Nanobody design against the flagellar protein FliT

A tyrosine on a helix of the target, FliT from Alcaligenaceae, marks this site. Its ring borders a hydrophobic patch, with a short loop and several arginines nearby. Every binding verdict here comes from a predicted interface, so structures and outcomes alike are computed, not measured.

Target sequence: MNTSVLGHYETIARISHRMLDEAQAKRWDQVLSLGEQYRQAVEVLRNQGVLSDNDREARRALISGILDDDARIRALIFPELERLGTLIGDLRHQRNVLQSYCKQSGHP

Starting nanobody: EVQLVESGGGLVQPGGSLRLSCAASGRIDRTYDMGWYRQAPGKGRELVAGISTIFGLTGYADSVKGRFTISRDNAKNTLYLQMNSLRPEDTAVYYCAFGTGVDDFGDPEDMDYWGQGTLVTVSS

Numbering is sequential along each chain, not by an antibody scheme. Binder positions 54–58 lie in CDR2 and 102–110 in CDR3. Each step changes the incumbent, the best design so far, and every changed residue is the binder's.

Step 1. The changes are F55→M, L57→V, V102→N and D103→N. F55 lies against target Y9, I12, V42 and L45, L57 against L45 and R46, and V102 against I63, while D103 hydrogen-bonds to Y9. The set is predicted to underperform the incumbent. No reliable pose emerges, though reduced hydrophobic contact is a plausible cause.

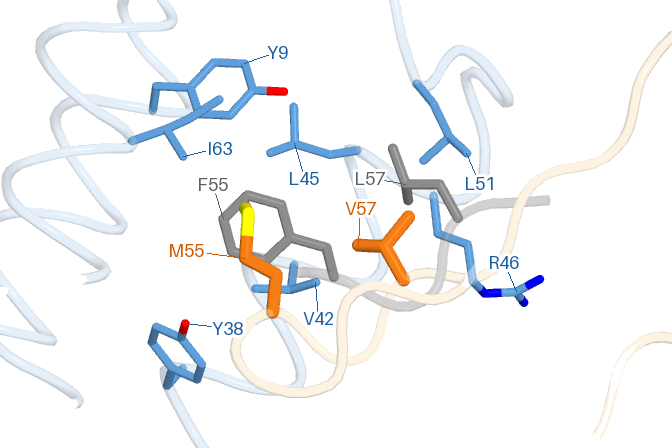
F55→M and L57→V near target Y9, V42 and L45, with old side chains gray, new ones orange and target residues blue. These views use one predicted model apiece and draw its polar contacts as dashes; the text counts only contacts that most of the models share.

Step 2. Next come V102→L, D103→E, D104→E and G106→Y. V102 touches target I63, D103 bonds to Y9, D104 pairs with R56, R59 and R60, and G106 has no steady partner. Predicted affinity improves greatly, and this becomes the incumbent. L102 reaches target R60, I63, S64 and L67. E103 keeps the Y9 bond and adds L51, I63 and a salt bridge to R59, while E104 retains only R60. Y106 covers the target's L51–D53 loop, hydrogen-bonding to the L51 backbone. Longer side chains probably fill the site better, though no single change can be credited.

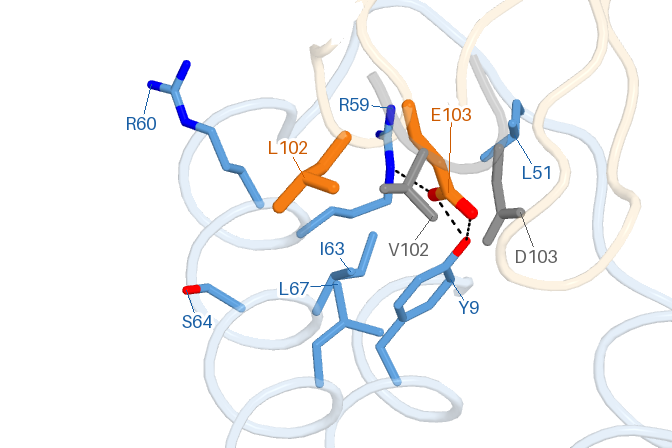
D103→E and V102→L near target Y9, R59 and I63.

Step 3. Y106→F removes the hydroxyl from the ring covering target L51, S52 and D53. With it in place, the target is predicted to be engaged far worse. No dependable pose is found, suggesting that this loop needs a polar partner.

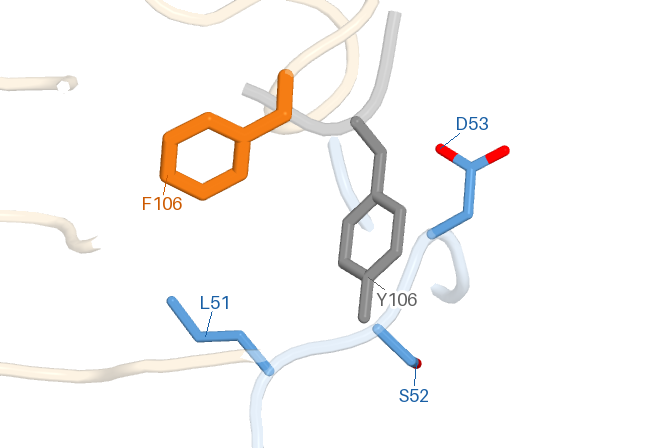
Y106→F, overlaid on the earlier pose, beside target L51, S52 and D53.

Step 4. Y106→N replaces the same loop-covering ring with a small amide. The bottom line is improved predicted binding, and N106 is carried forward. It hydrogen-bonds to target D53, while some packing elsewhere disappears. Hydrogen bonding seems to matter more here than bulk.

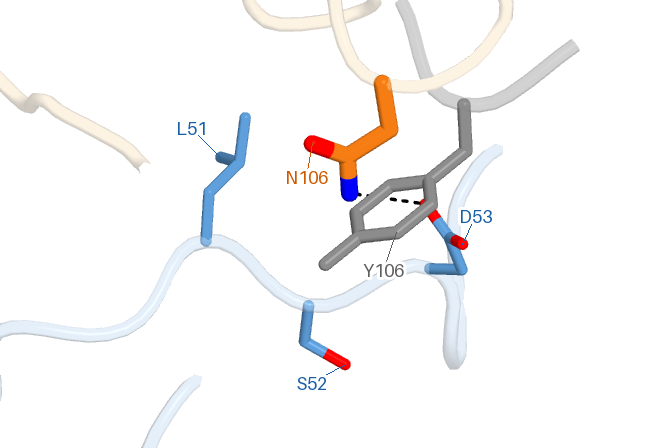
Y106→N beside target L51, S52 and D53.

Step 5. The changes are T58→I, L102→R, E104→M and D110→L. T58 grazes target G49, L102 rests on R60, I63 and S64, E104 pairs with R56 and R60, and D110 with R56. The set probably impairs predicted binding severely. The pose is unresolved, but removing acids and adding a positive charge beside arginines looks unfavorable.

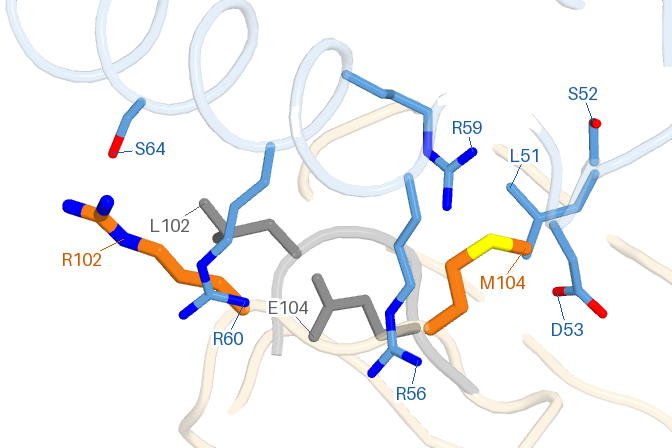
L102→R and E104→M, overlaid on the earlier pose, near target R56, R59 and R60.

Step 6. Here we have I54→V, E103→Y and N106→L. I54 touches target I63 and L67, E103 hydrogen-bonds to Y9, and N106 to D53. The computed binding outlook is strongly negative. No convincing pose forms; lost polar anchoring may contribute.

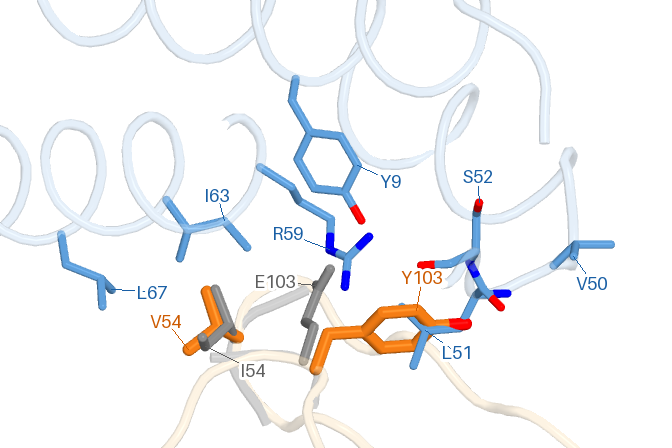
E103→Y and I54→V, overlaid on the earlier pose, near target Y9, I63 and L67.

Step 7. The changes are N106→Y, D107→E and D110→Y. N106 bonds to target D53, D107 has no steady contact, and D110 pairs with R56. The set is predicted to outperform the incumbent and replaces it. Y106 covers the loop again, now hydrogen-bonding to target D53, R59 and the S52 backbone. Y110 bonds to D53 and lies against R56, while E107 stays unengaged. Since asparagine ranked higher in step 4, tyrosine's value at 106 probably depends on its neighbors.

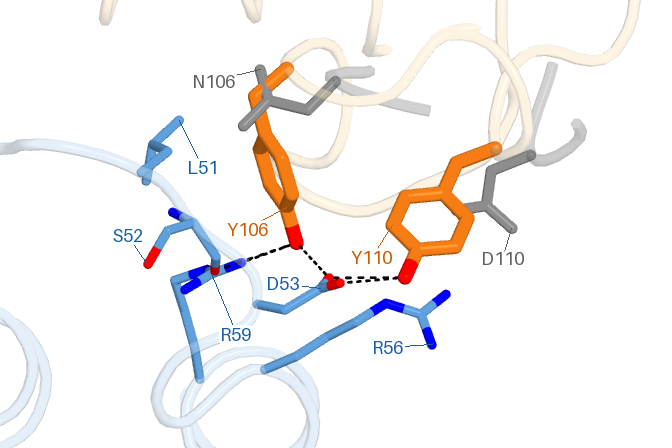
N106→Y and D110→Y near target D53, R56 and R59.

Step 8. F55→Y adds a hydroxyl to the ring enclosed by target Y9, I12, V42, L45 and I66. Predicted affinity worsens sharply. No trustworthy pose remains, perhaps because this oily pocket offers a hydroxyl neither room nor a partner.

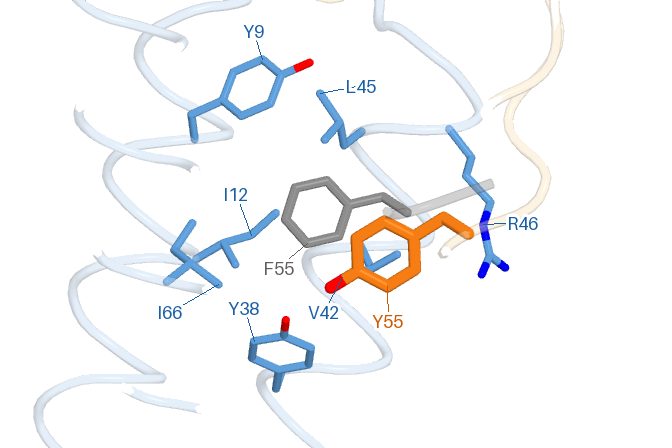
F55→Y, overlaid on the earlier pose, among target Y9, I12, V42 and I66.

Step 9. F55→M puts a flexible hydrophobic chain in that same pocket. In the model, the target is engaged worse than by the incumbent. M55 keeps most contacts, including the backbone hydrogen bond to target R46, but misses I66. Phenylalanine probably fills the space more completely.

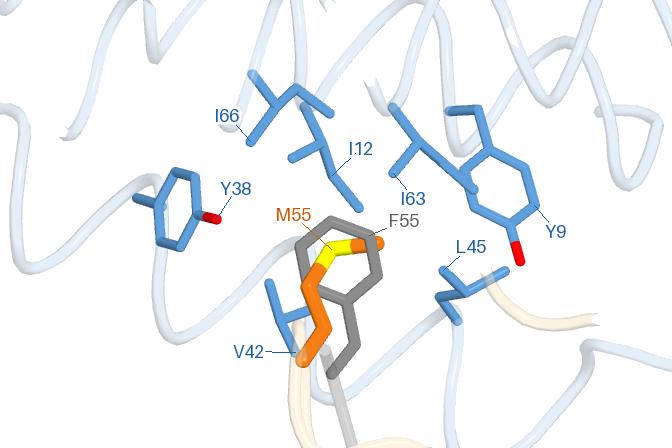
F55→M among target Y9, I12, V42 and I66.

Step 10. The changes are F55→R, G56→E, L57→V and L102→F. F55 occupies the pocket, G56 brushes target R46, L57 touches L45, R46 and L51, and L102 touches I63. The upshot is much poorer predicted binding. Without a credible pose, a charge in the hydrophobic pocket is only a likely suspect.

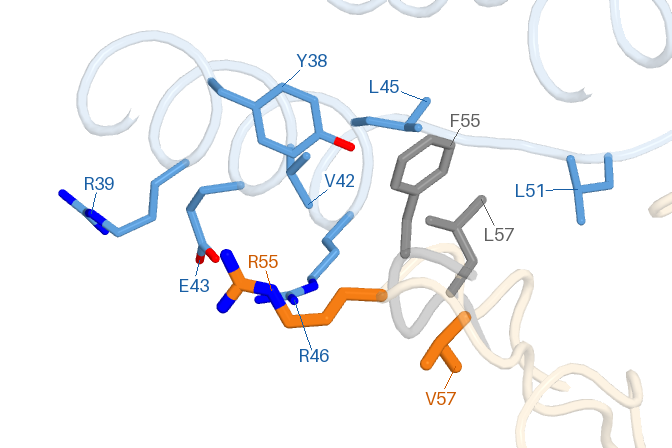
F55→R and L57→V, overlaid on the earlier pose, near target V42, L45 and R46.

Step 11. Now come L102→M, E103→Q, F105→S and Y106→W. L102 touches target I63, E103 bonds to Y9, F105 rests on L51, and Y106 bonds to the loop. These changes are expected to impair binding greatly. M102 keeps I63, but Q103 turns to R56, and the binder's E104 takes over Y9, losing its salt bridges. S105 only skims the target, and W106 touches L51 without hydrogen bonding. This rearranged polar network probably contributes.

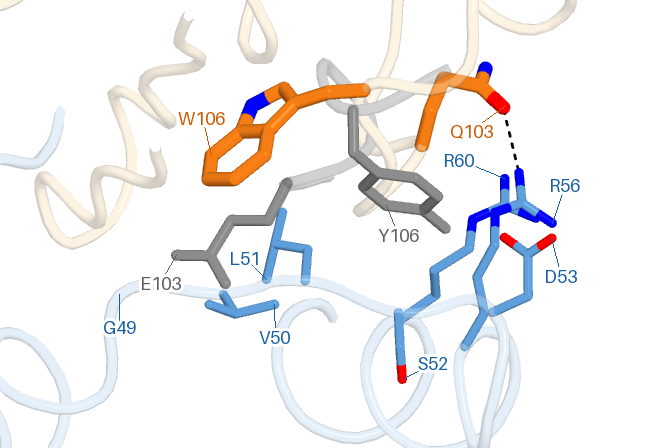
Y106→W and E103→Q near target L51, D53 and R56.

Step 12. F55→S accompanies the reversions E103→D, E104→D and Y106→G. The old residues engage the target's pocket, Y9, arginines and loop, respectively. The predicted outlook is very unfavorable. No pose is secure; serine presumably leaves the pocket empty, while the reversions undo much of step 2.

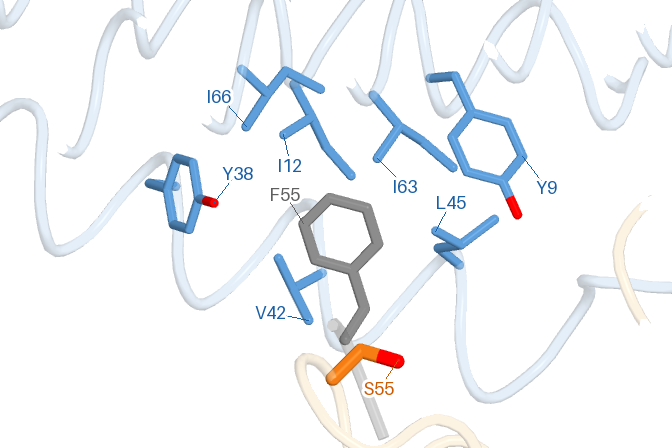
F55→S, overlaid on the earlier pose, among target Y9, I12, V42 and L45.

Step 13. L57→F enlarges the side chain touching target L45, R46 and L51. It is predicted to underperform the incumbent. F57 keeps R46 and L51 but loses L45, suggesting that branched leucine fits here better than a flat ring.

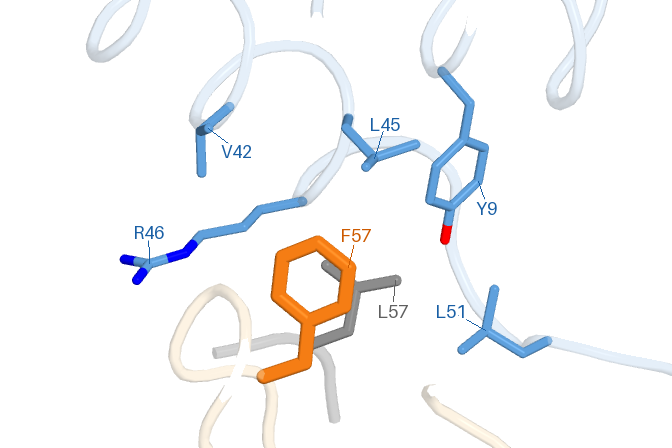
L57→F near target L45, R46 and L51.

Step 14. Y106→L replaces the residue bonding to target S52, D53 and R59. Computed affinity falls steeply. The model finds no firm pose, consistent with leucine's inability to form side-chain hydrogen bonds.

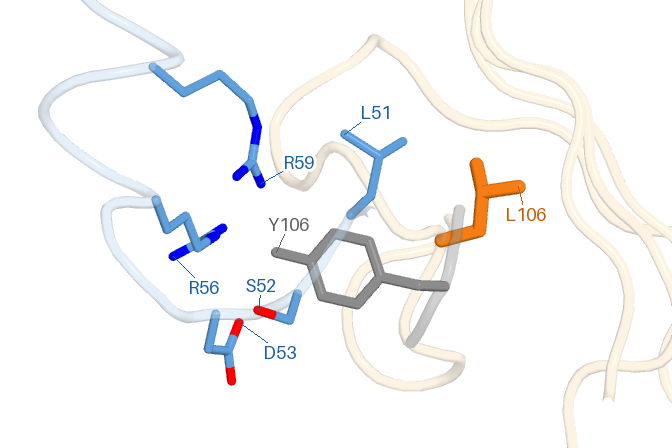
Y106→L, overlaid on the earlier pose, near target S52, D53 and R59.

Step 15. Y106→V puts a short, branched side chain at that same loop contact. The target is predicted to be engaged much worse. The pose shifts, V106 merely grazes target V50, and the binder's Y110 loses its bond to D53. Y106 may therefore help position the rest of CDR3.

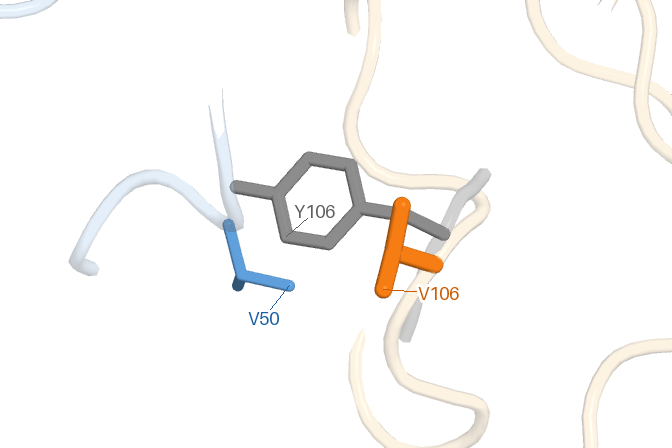
Y106→V near target V50, with the old binder overlaid on the new pose.

Step 16. F105→L alters the residue resting on target L51. The result is poorer predicted binding. L105 still touches L51 and new salt bridges appear, but the binder's Y106 and Y110 lose their hydrogen bonds to target D53. The ring may act indirectly, by shaping CDR3.

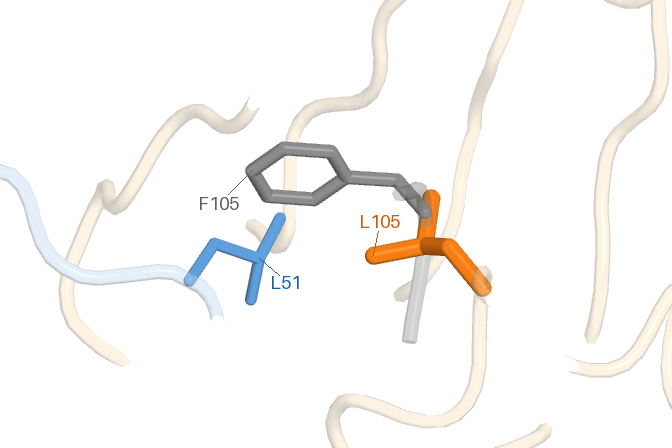
F105→L beside target L51.

Step 17. The changes are L57→Q, F105→L and Y110→V. L57 touches target L45, R46 and L51, F105 touches L51, and Y110 engages D53 and R56. Together they probably impair modelled binding severely. No clear pose survives, so any added cost of the polar Q57 or hydroxyl-free V110 cannot be separated.

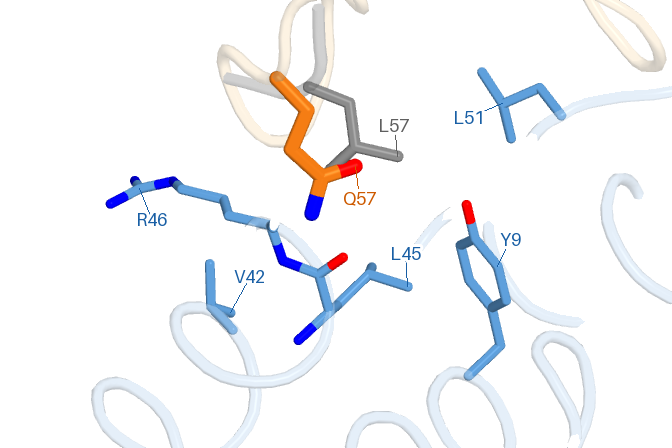
L57→Q, overlaid on the earlier pose, near target L45, R46 and L51.

Step 18. The changes are F55→Y, F105→Y and Y110→L. F55 fills the pocket, F105 rests on target L51, and Y110 bonds to D53. The computed outlook is decidedly negative. The pose is uncertain, and step 8 suggests that Y55 alone could account for this.

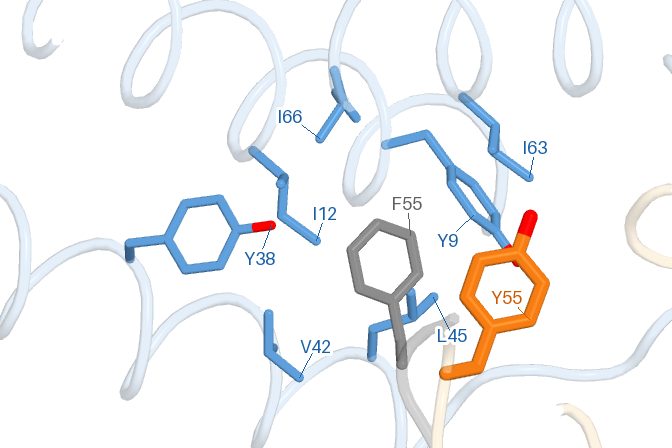
F55→Y, overlaid on the earlier pose, among target Y9, I12, V42 and I66.

The best design is that of step 7, carrying V102→L, D103→E, D104→E, G106→Y, D107→E and D110→Y. It has a confidently modelled interface and is predicted to bind far better than the start.

Final sequence: EVQLVESGGGLVQPGGSLRLSCAASGRIDRTYDMGWYRQAPGKGRELVAGISTIFGLTGYADSVKGRFTISRDNAKNTLYLQMNSLRPEDTAVYYCAFGTGLEEFYEPEYMDYWGQGTLVTVSS

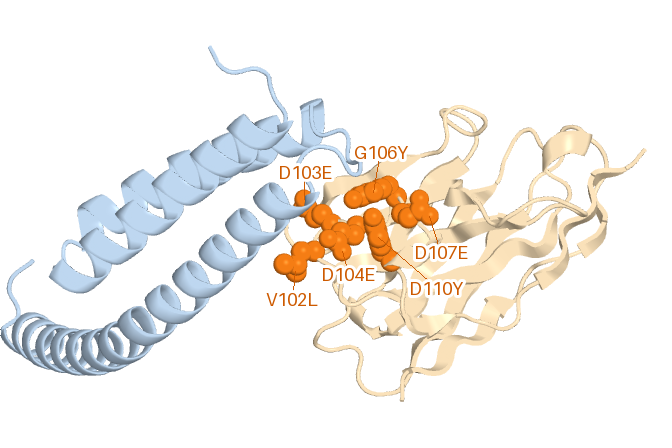
The final complex, with the target pale blue, the binder pale orange and side chains that differ from the start as orange spheres.

What does this target want? In CDR2, the predictions favor phenylalanine at 55, filling the pocket of target Y9, I12, V42, L45 and I66, with leucine at 57 beside it. In CDR3, they favor phenylalanine at 105 against target L51, and a hydrogen-bonding side chain at 106, tyrosine or asparagine depending on context, facing D53. With evidence only from combined changes, they also favor leucine at 102 against I63, glutamate at 103 for Y9, glutamate at 104 for R56 and R60, and tyrosine at 110 for D53 and R56.

The predictions argue against polar or smaller side chains at 55, phenylalanine at 57, leucine at 105 and purely hydrophobic side chains at 106. More tentatively, they discourage giving up the glutamates at 103 and 104.